Client: A methionine in one of the target's loops sits between two helices of my minibinder, which reach both its side chain and its backbone. The target is a START domain-containing protein from Rhabditomorpha.

Target sequence: MMPATETPDYHSTYEAAMQNAENRVFHLLHSLEWQLHTEKKTGCIWSMRCNVMDNYIFRYEGRIPNRTCAEVSAMIHPQGLHRNKWDSQSAGVRVVEEISHDTSVILHKTKGRMMGLISPRETLDLCRFAYDPVDGSRSVVMVSVEHEKSPKTAGVVRAQTFPTLLMINPLGDGVKITSIVQGDMYLQGIPQSIVDSLMPKGILNFFDDLVKYADKDDTKVCLNRNLTGWCGAHLEN

Starting binder, 73 residues: STMTGAERKERRRELRAHRRFLQRFKESLNKVKAKLDALGDEEDEDLIFDQQMAKDYMDAAESLIKEIEEELA

Structure prediction before any mutation:
């Protein structure tokens, strides 16, 4: 007979983790320490040294003309019908648990690359999707957590998502995108200095692909009705 | 600053690791190029991505190798 043991309350731990992640990304969002790294017509990258992790934090800012926040959010949402049409790196997502109407634990998967030289990766992330009804802005904050129903997948590298921000705000006749991410610390066999040197290009490529996809002259974007936080209640903006 | 003997030994270890990394990517790039050539006019977005990724990683590794070689000179 097994001794009586209380199962940990993951939900109270999740709220603390999300509050900490939100506090951190808002601090980073307003930091004066950002240094311009790359400036392109389609988007810019700033970087900041993170002494605690001995790596870099990156900030992306870009624009998508002639699109609404609702359209762009539908294109970028990890569970959306559009995401896999332009994000060639994604190997899909799995919703592990819906915590609330705007918060879920989601397993994100990325493809292996280079004929197997770079192993497939996964991150298990607590994601809070926010919507501002005043102007239609959307945001998501993510941070990696653990969940008993999603142990590490054999043959896949379980990477860590540090507090991450994505914001989509109206700007003129289009939207502005802001993203804050920290470098991946779990890239097996790749020196961190190489990872840090290539992260800006990877981020720019990701958003350039979204921008190219959004530039298609469609009269109406198919909005996914089963999405956490953004699309189910906010289809008009 | 002047490197100690232990620091020089660690730099040589790093140099060997970067050279092995570079060689692995060169070999993988050759395989990707071969598959792209076999496609003729057909495109494969994953292979095109891998080709560019390999080039970027190789360029970064070559730059770091050069820096370490200069430090050890």
């Amino acid at each position: 007979m097994m001794p009586a043991t209380e199962t940990p309350d993951y939900h109270s731990t999740y709220e603390a983790a999300m509050q900490n992640a939100e506090n951190r990304v808002f601090h980073l969002l307003h930091s004066l320490e950002w240094q311009l790294h790359t400036e392109k017509k389609t988007g810019c990258i700033w970087s900041m040294r993170c002494n605690v992790m001995d790596n870099y934090i990156f900030r992306y800012e870009g624009r998508i003309p002639n699109r609404t926040c609702a359209e762009v959010s539908a294109m970028i949402h990890p569970q959306g019908l559009h995401r896999n049409k332009w994000d060639s790196q994604s190997a899909g997502v799995r919703v592990v648990e819906e915590i609330s109407h705007d918060t879920s634990v989601i397993l994100h998967k990325t493809k292996g690359r280079m004929m197997g030289l770079i192993s497939p990766r996964e991150t298990l992330d607590l994601c809070r999707f926010a919507y501002d009804p005043v102007d239609g802005s959307r945001s998501v904050v993510m941070v990696s957590v653990e969940h008993e129903k999603s142990p590490k997948t054999a043959g896949v590298v379980r990477a860590q998502t540090f507090p991450t921000l994505l914001m989509i705000n109206p700007l003129g006749d289009g939207v502005k995108i802001t993203s804050i991410v920290q470098g991946d610390m779990y890239l097996q066999g790749i020196p961190q200095s190489i990872v840090d040197s290539l992260m800006p290009k990877g981020i720019l490529n990701f958003f350039d692909d979204l921008v190219k996809y959004a530039d298609k002259d469609d009269t109406k974007v198919c909005l996914n009705r089963n999405l956490t936080g953004w699309c189910g209640a906010h289809l008009e903006n | 600053s002047t490197m100690t003997g232990a620091e020089r030994k660690e730099r040589r270890r790093e140099l060997r690791a970067h050279r092995r990394f570079l060689q692995r990517f060169k070999e993988s790039l050759n395989k990707v190029k071969a598959k792209l050539d076999a496609l003729g006019d057909e495109e494969d977005e994953d292979l095109i991505f891998d080709q560019q990724m390999a080039k970027d990683y190789m360029d970064a590794a070559e730059s770091l190798i050069k820096e370490i070689e200069e430090e050890l000179a």

How do the two fit together?

Consultant: Every structure and outcome here is a prediction, with no affinity measurement behind it. Your methionine is target Met114. From the binder's first helix, Phe25 and Ser28 meet it, while Val32 and Lys35 lie against target Met115. From the second helix, Asp50 and Ala54 also meet Met114, and Asp46, Asp50 and Asp56 form salt bridges to the target's basic side chains. Binder His18, Phe21, Tyr57, Ala60 and Leu64 cover a largely nonpolar target patch that includes Ile190, Pro191, Ile194 and Leu198. Each mutant is compared with the parent, meaning the best design so far.

Client: What does Lys31→Ile do in the binder's first helix?

Consultant: The predicted effect is neutral. Lysine only grazes target Met115, whereas isoleucine rests against it. That added nonpolar contact brings no evident benefit, so the starting design remains the parent.

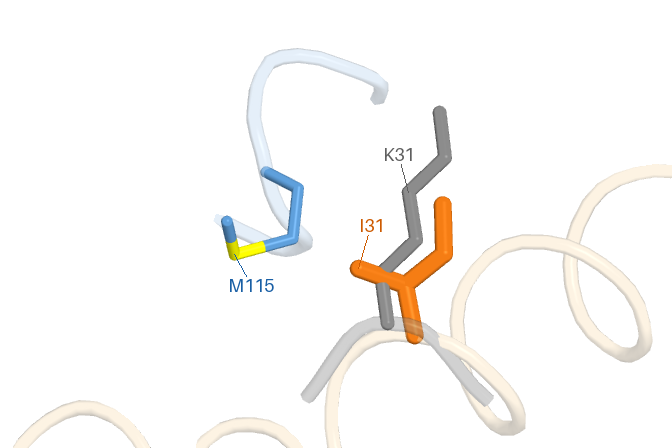
Lys31→Ile beside target Met115, with the old side chain in gray, the new one in orange and the target in blue. Dashes in these pictures mark polar contacts in a single prediction; the description keeps to bonds found in a majority of the models.

Client: And Gln51→Arg, in the second helix?

Consultant: This swap is expected to enhance affinity greatly, and the mutant becomes the parent. Neither side chain has a steady target contact. Elsewhere, binder Leu22 gains target Pro191 and Ile194, binder Phe21 trades Ile190 and Ile194 for Gly189, and binder His18 leaves Pro191. The benefit may be indirect, but the contacts don't establish its cause.

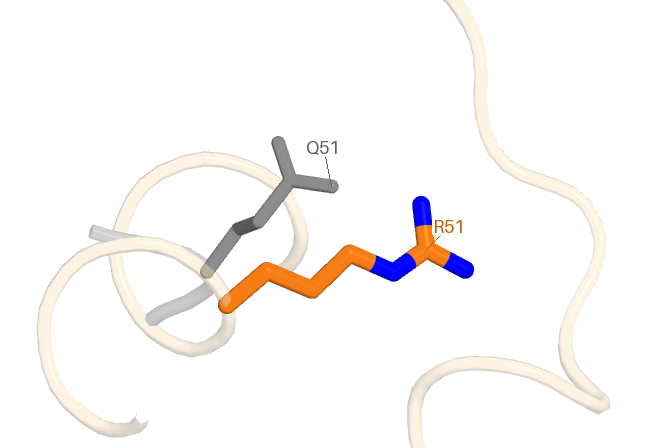
Gln51→Arg, with no target residue near enough to draw.

Client: How does Glu14→Gln fare in the first helix?

Consultant: Affinity is expected to stay about the same. Neither residue engages the target steadily, and removing the charge seems to matter little. Glu14 stays.

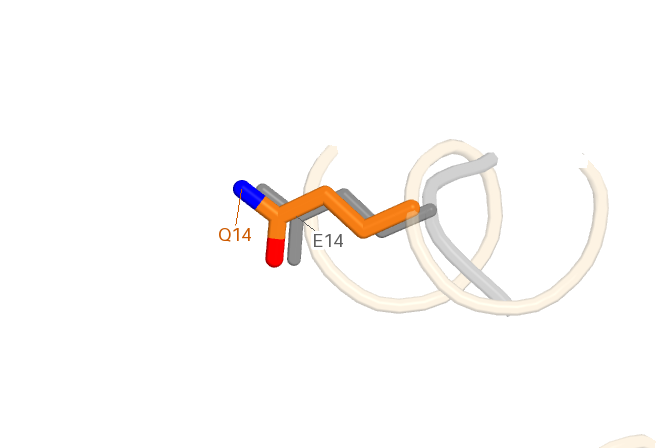
Glu14→Gln, with no target residue within drawing range.

Client: What about Leu22→Val, further along that helix?

Consultant: The predicted effect is strongly negative. Leucine reaches target Pro191 and Ile194, while valine holds neither. Binder His18 and Phe21 pick up other contacts, but His18 loses a hydrogen bond to target Ser193. Valine is shorter and less suited to a helix, and either property could contribute.

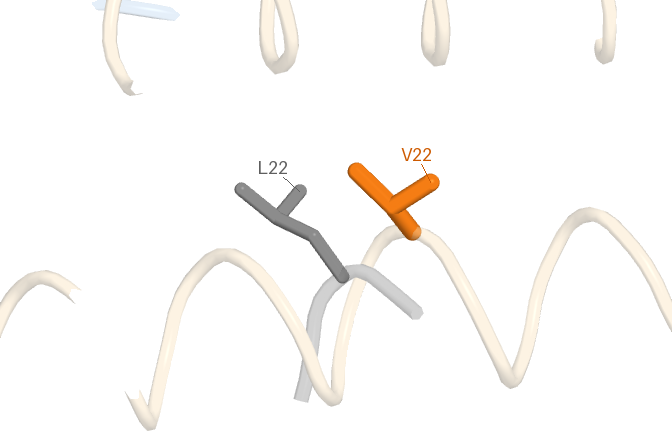
Leu22→Val, with the old binder overlaid on the new pose and no target residue close enough to show.

Client: Suppose the second helix carries Tyr57→Val.

Consultant: That is expected to reduce affinity. The tyrosine spans target Met114, Ile118, Ile190, Ile194 and Leu198, and valine keeps only Ile194 and Leu198. A large ring probably helps by joining the methionine loop to the neighboring nonpolar patch, across a distance valine cannot cover.

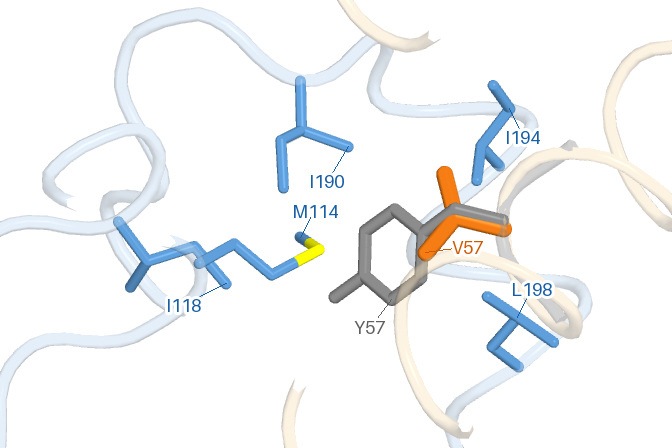
Tyr57→Val among target Met114, Ile118, Ile190, Ile194 and Leu198.

Client: What happens with Asp46→Asn, also in the second helix?

Consultant: Little change in affinity is predicted. Aspartate forms salt bridges with target Lys111 and Arg113. Asparagine gives those up but hydrogen-bonds to Arg113, and the backbone hydrogen bond to that residue persists. A neutral polar group appears to be an adequate substitute, though the parent keeps Asp46.

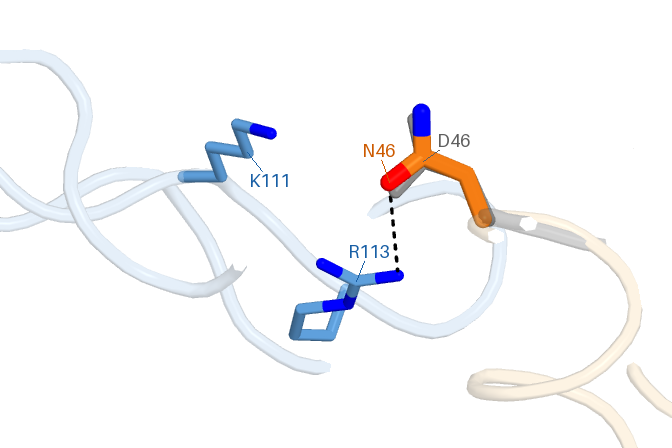
Asp46→Asn near target Lys111 and Arg113.

Client: And Asp46→Glu?

Consultant: The predicted effect is neutral here too. Glutamate preserves the salt bridges and the backbone hydrogen bond despite its extra length, perhaps because the target's lysine and arginine are flexible enough to adjust. The parent is unchanged.

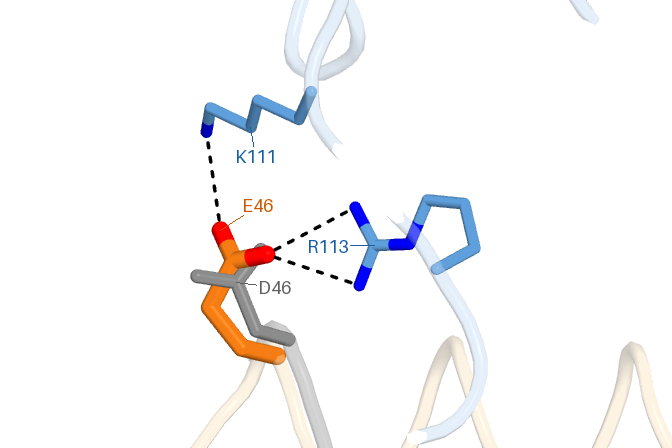
Asp46→Glu alongside target Lys111 and Arg113.

Client: Back in the first helix, what does Phe21→Leu do?

Consultant: It is expected to reduce affinity. Phenylalanine lies against target Gly189 and Pro191, and leucine against Ile190 and Pro191. The binder gains contacts along the methionine loop, but its Leu22 leaves target Pro191 and Ile194, and its His18 loses the bond to Ser193. The cost may come from how the helix resettles.

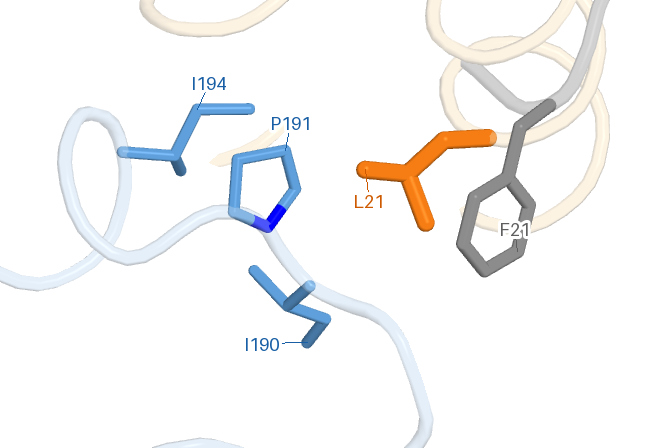
Phe21→Leu with target Ile190, Pro191 and Ile194, the old binder superimposed on the new pose.

Client: How about Lys35→Arg, in the same helix?

Consultant: The predicted effect is negative. Lysine rests against target Met115, which arginine only brushes, and binder Leu22 again loses Pro191 and Ile194. Since the charge is unchanged, I infer that lysine's slim hydrocarbon stem fits beside the methionine better than a side chain with a broad tip.

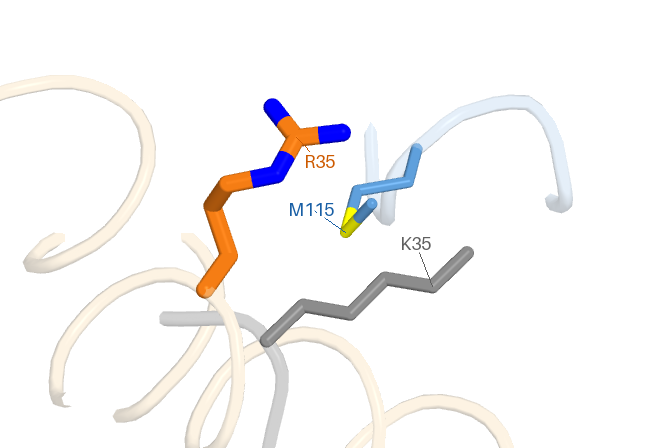
Lys35→Arg beside target Met115, with the old binder overlaid on the new pose.

Client: What comes of Asp59→Glu, in the second helix?

Consultant: Its predicted effect is positive, so it joins Arg51 in a new parent. Neither acid contacts the target steadily. Binder His18 gains target Pro191 and Ile194 as Leu22 releases them, while binder Phe21 gains Ile190 and Phe25 loses Pro191. Glutamate generally favors helices more than aspartate does, which might help, but the contacts offer no clear explanation.

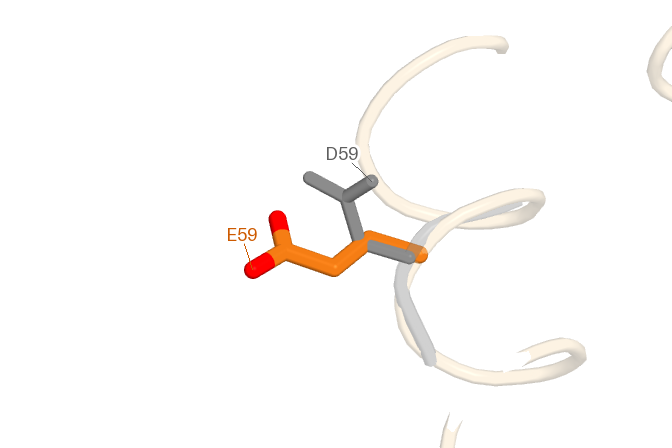
Asp59→Glu, with no target residue close enough to appear.

Client: What about Phe25→Ile, in the first helix?

Consultant: This mutant is expected to reduce affinity sharply. The ring touches target Leu117, Ile190 and Ile194, whereas isoleucine meets only Pro191. Binder His18 also loses Pro191 and Ile194. Being nonpolar seems insufficient here, and the ring's reach and shape probably matter.

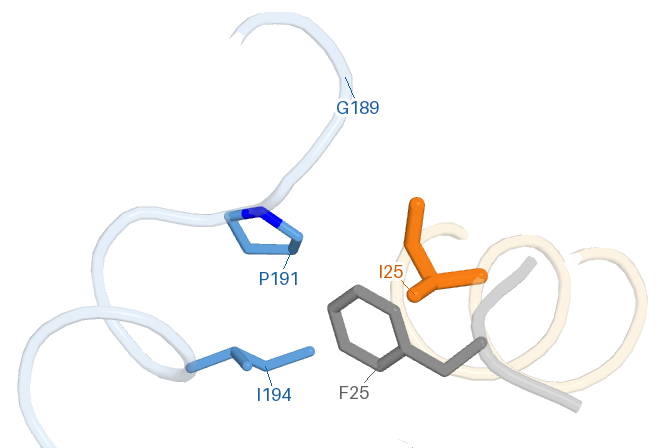
Phe25→Ile with target Gly189, Pro191 and Ile194, the old binder superimposed on the new pose.

Client: And Ala54→His, in the second helix?

Consultant: A large negative effect is predicted. Both residues touch target Met114, but with histidine, binder Ser28 loses its hydrogen bond to the Met114 backbone and binder Phe25 loses Ile194. New contacts elsewhere don't compensate. The larger side chain probably crowds the methionine and disturbs the surrounding fit.

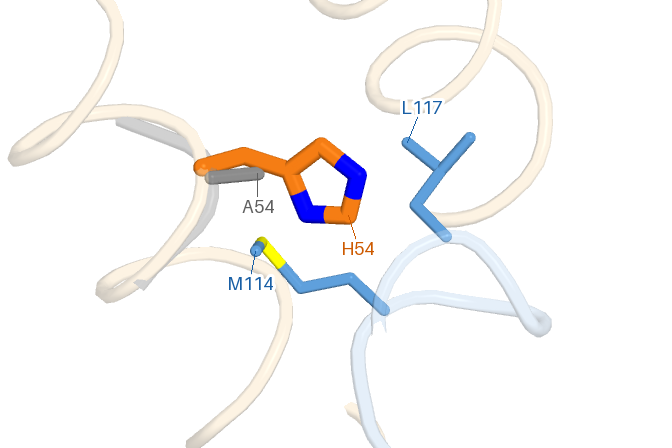
Ala54→His next to target Met114 and Leu117.

Client: What does Phe21→Glu do in the first helix?

Consultant: Affinity is expected to hold roughly level, and Phe21 stays. In this parent the ring covers target Gly189, Ile190 and Pro191. Glutamate keeps only Pro191, while binder Leu22 takes over Pro191 and Ile194 from His18. A ring therefore seems dispensable, perhaps when neighbors compensate. Leucine's poorer result comes from a different parent, so the two swaps aren't directly comparable.

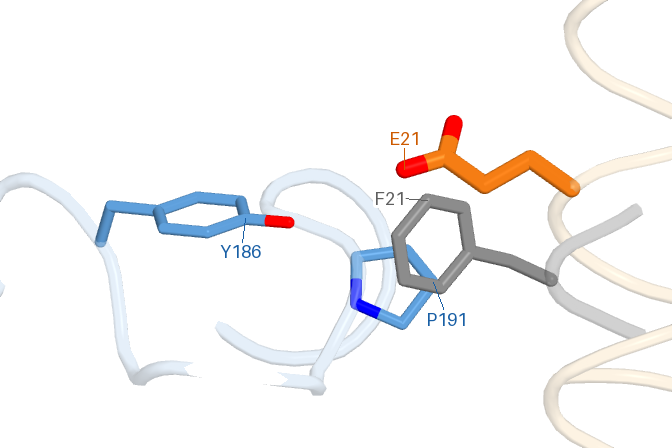
Phe21→Glu near target Tyr186 and Pro191, with the old binder overlaid on the new pose.

Client: How does Leu64→Tyr fare, late in the second helix?

Consultant: It is expected to reduce affinity greatly. Leucine sits against Ser193 and Ile194 on a target helix, and tyrosine retains only Ser193. Binder Phe25 loses Ile194 as well. The longer, rigid ring probably cannot settle where leucine does.

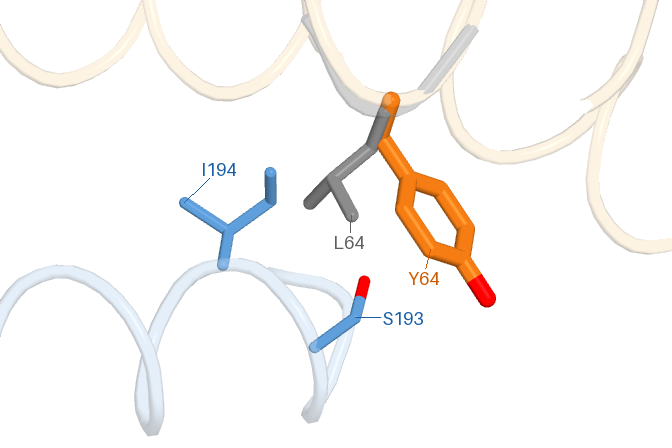
Leu64→Tyr beside target Ser193 and Ile194.

Client: What about His18→Leu, in the first helix?

Consultant: Here the predicted effect is negative. Leucine keeps histidine's contacts with target Pro191 and Ile194, but its side chain cannot hydrogen-bond to Ser193. That suggests a polar group is useful at this edge of the patch, although binder Ser28 also loses its bond to Met114, which may share the blame.

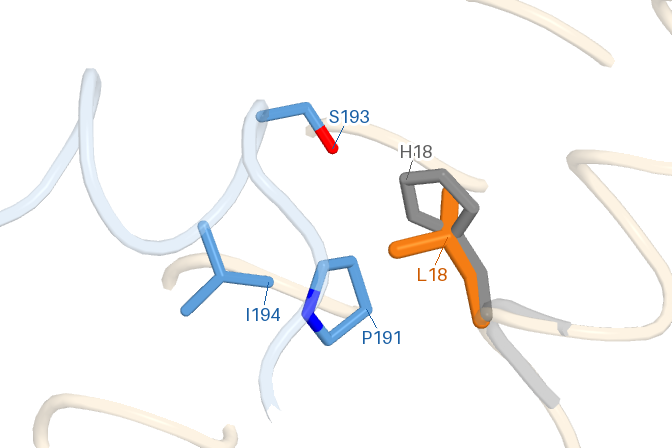
His18→Leu with target Pro191, Ser193 and Ile194.

Client: And Phe49→Ile, in the second helix?

Consultant: No appreciable change in affinity is expected. Phenylalanine leans on target Gln89 and Arg113, and isoleucine on Arg113 alone. The Gln89 contact appears to contribute little, and the parent stands.

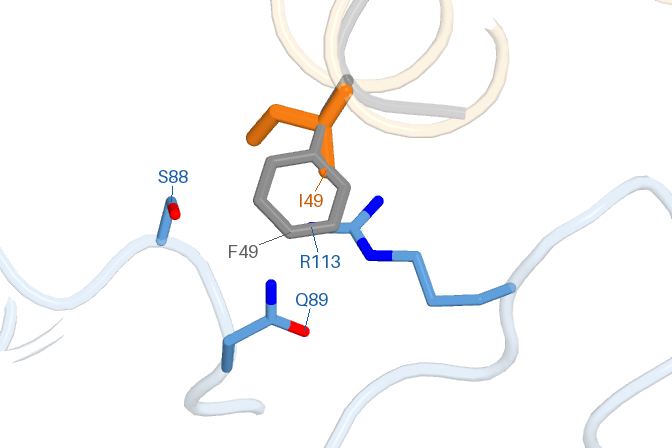
Phe49→Ile near target Ser88, Gln89 and Arg113.

Client: What if the swap is Phe49→Tyr?

Consultant: The predicted effect is again neutral, so Phe49 stays. Tyrosine keeps the ring's contacts and adds a hydrogen bond to target Gln89. Such a bond may simply replace one with water, leaving little net gain.

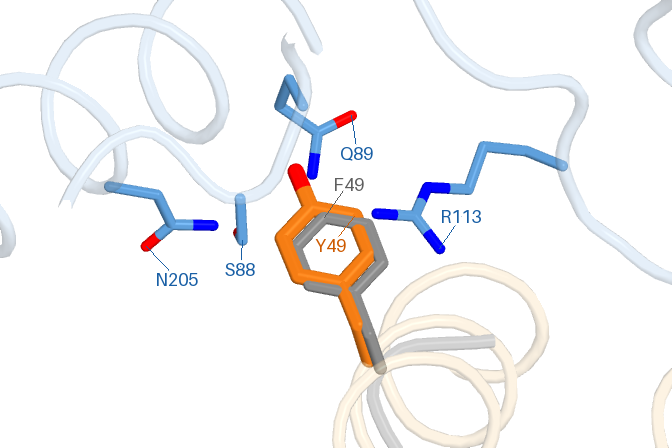
Phe49→Tyr among target Ser88, Gln89, Arg113 and Asn205.

Client: How about Ala54→Tyr, in the same helix?

Consultant: That swap is expected to reduce affinity steeply. Tyrosine touches target Met114, as alanine does, and adds a hydrogen bond to its backbone. Yet binder Ser28 loses its own bond there, and Phe25 loses target Ile194. Histidine brings these same losses, which supports crowding as the cause.

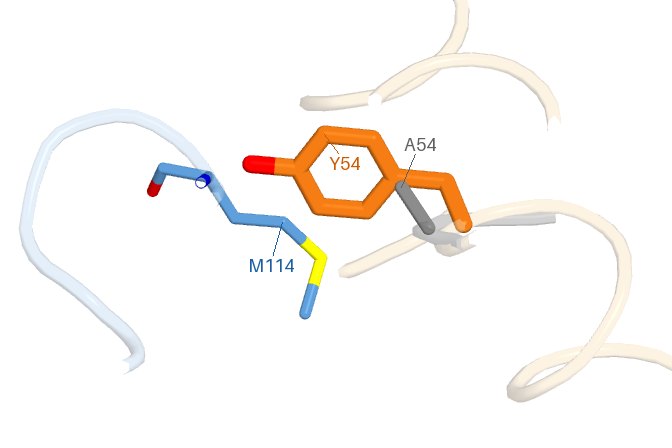
Ala54→Tyr beside target Met114.

Client: Which design comes out best overall?

Consultant: The one carrying Gln51→Arg and Asp59→Glu. Together they are expected to enhance affinity greatly over the start, and the interface is modelled with confidence.

Final sequence: STMTGAERKERRRELRAHRRFLQRFKESLNKVKAKLDALGDEEDEDLIFDRQMAKDYMEAAESLIKEIEEELA

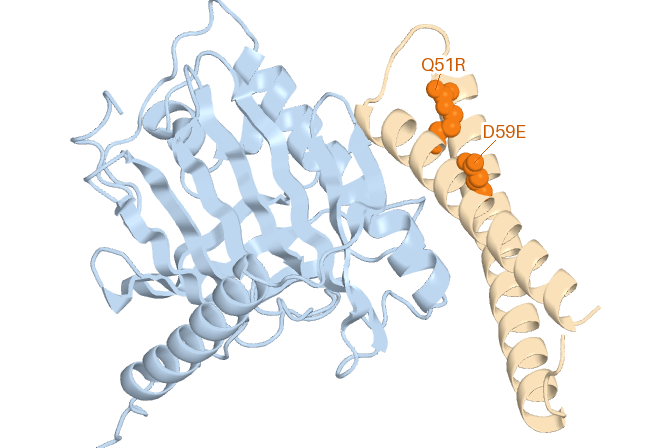
The whole final complex, with the target in pale blue, the binder in pale orange, and binder Arg51 and Glu59 as orange spheres.

Client: So what does this target want from a binder?

Consultant: The predictions favor a closely fitted nonpolar surface joining the target's Met114 loop to its Ile190, Pro191, Ile194 and Leu198 patch. On the binder, that means aromatic rings at 25 and 57, leucine at 64 and a small alanine at 54, with Ser28 bonding to the Met114 backbone. They also favor leucine over valine at 22, histidine at 18 for target Ser193, and lysine at 35 beside Met115.

Around that core, binder Asp50 and Asp56 pair with target Arg113 and Lys201, though no mutant tests them. Position 46 accepts either acid or asparagine, 49 accepts either ring or isoleucine, and 21 gives mixed results. Arg51 and Glu59 are favored without any steady target contact, so positions outside the interface deserve attention too.

The predictions argue against bulk at 54, tyrosine at 64, and smaller, beta-branched side chains at 22, 25 or 57. An added contact or hydrogen bond is no assurance of better predicted affinity, especially when the fit around Met114 and Ile194 is disturbed.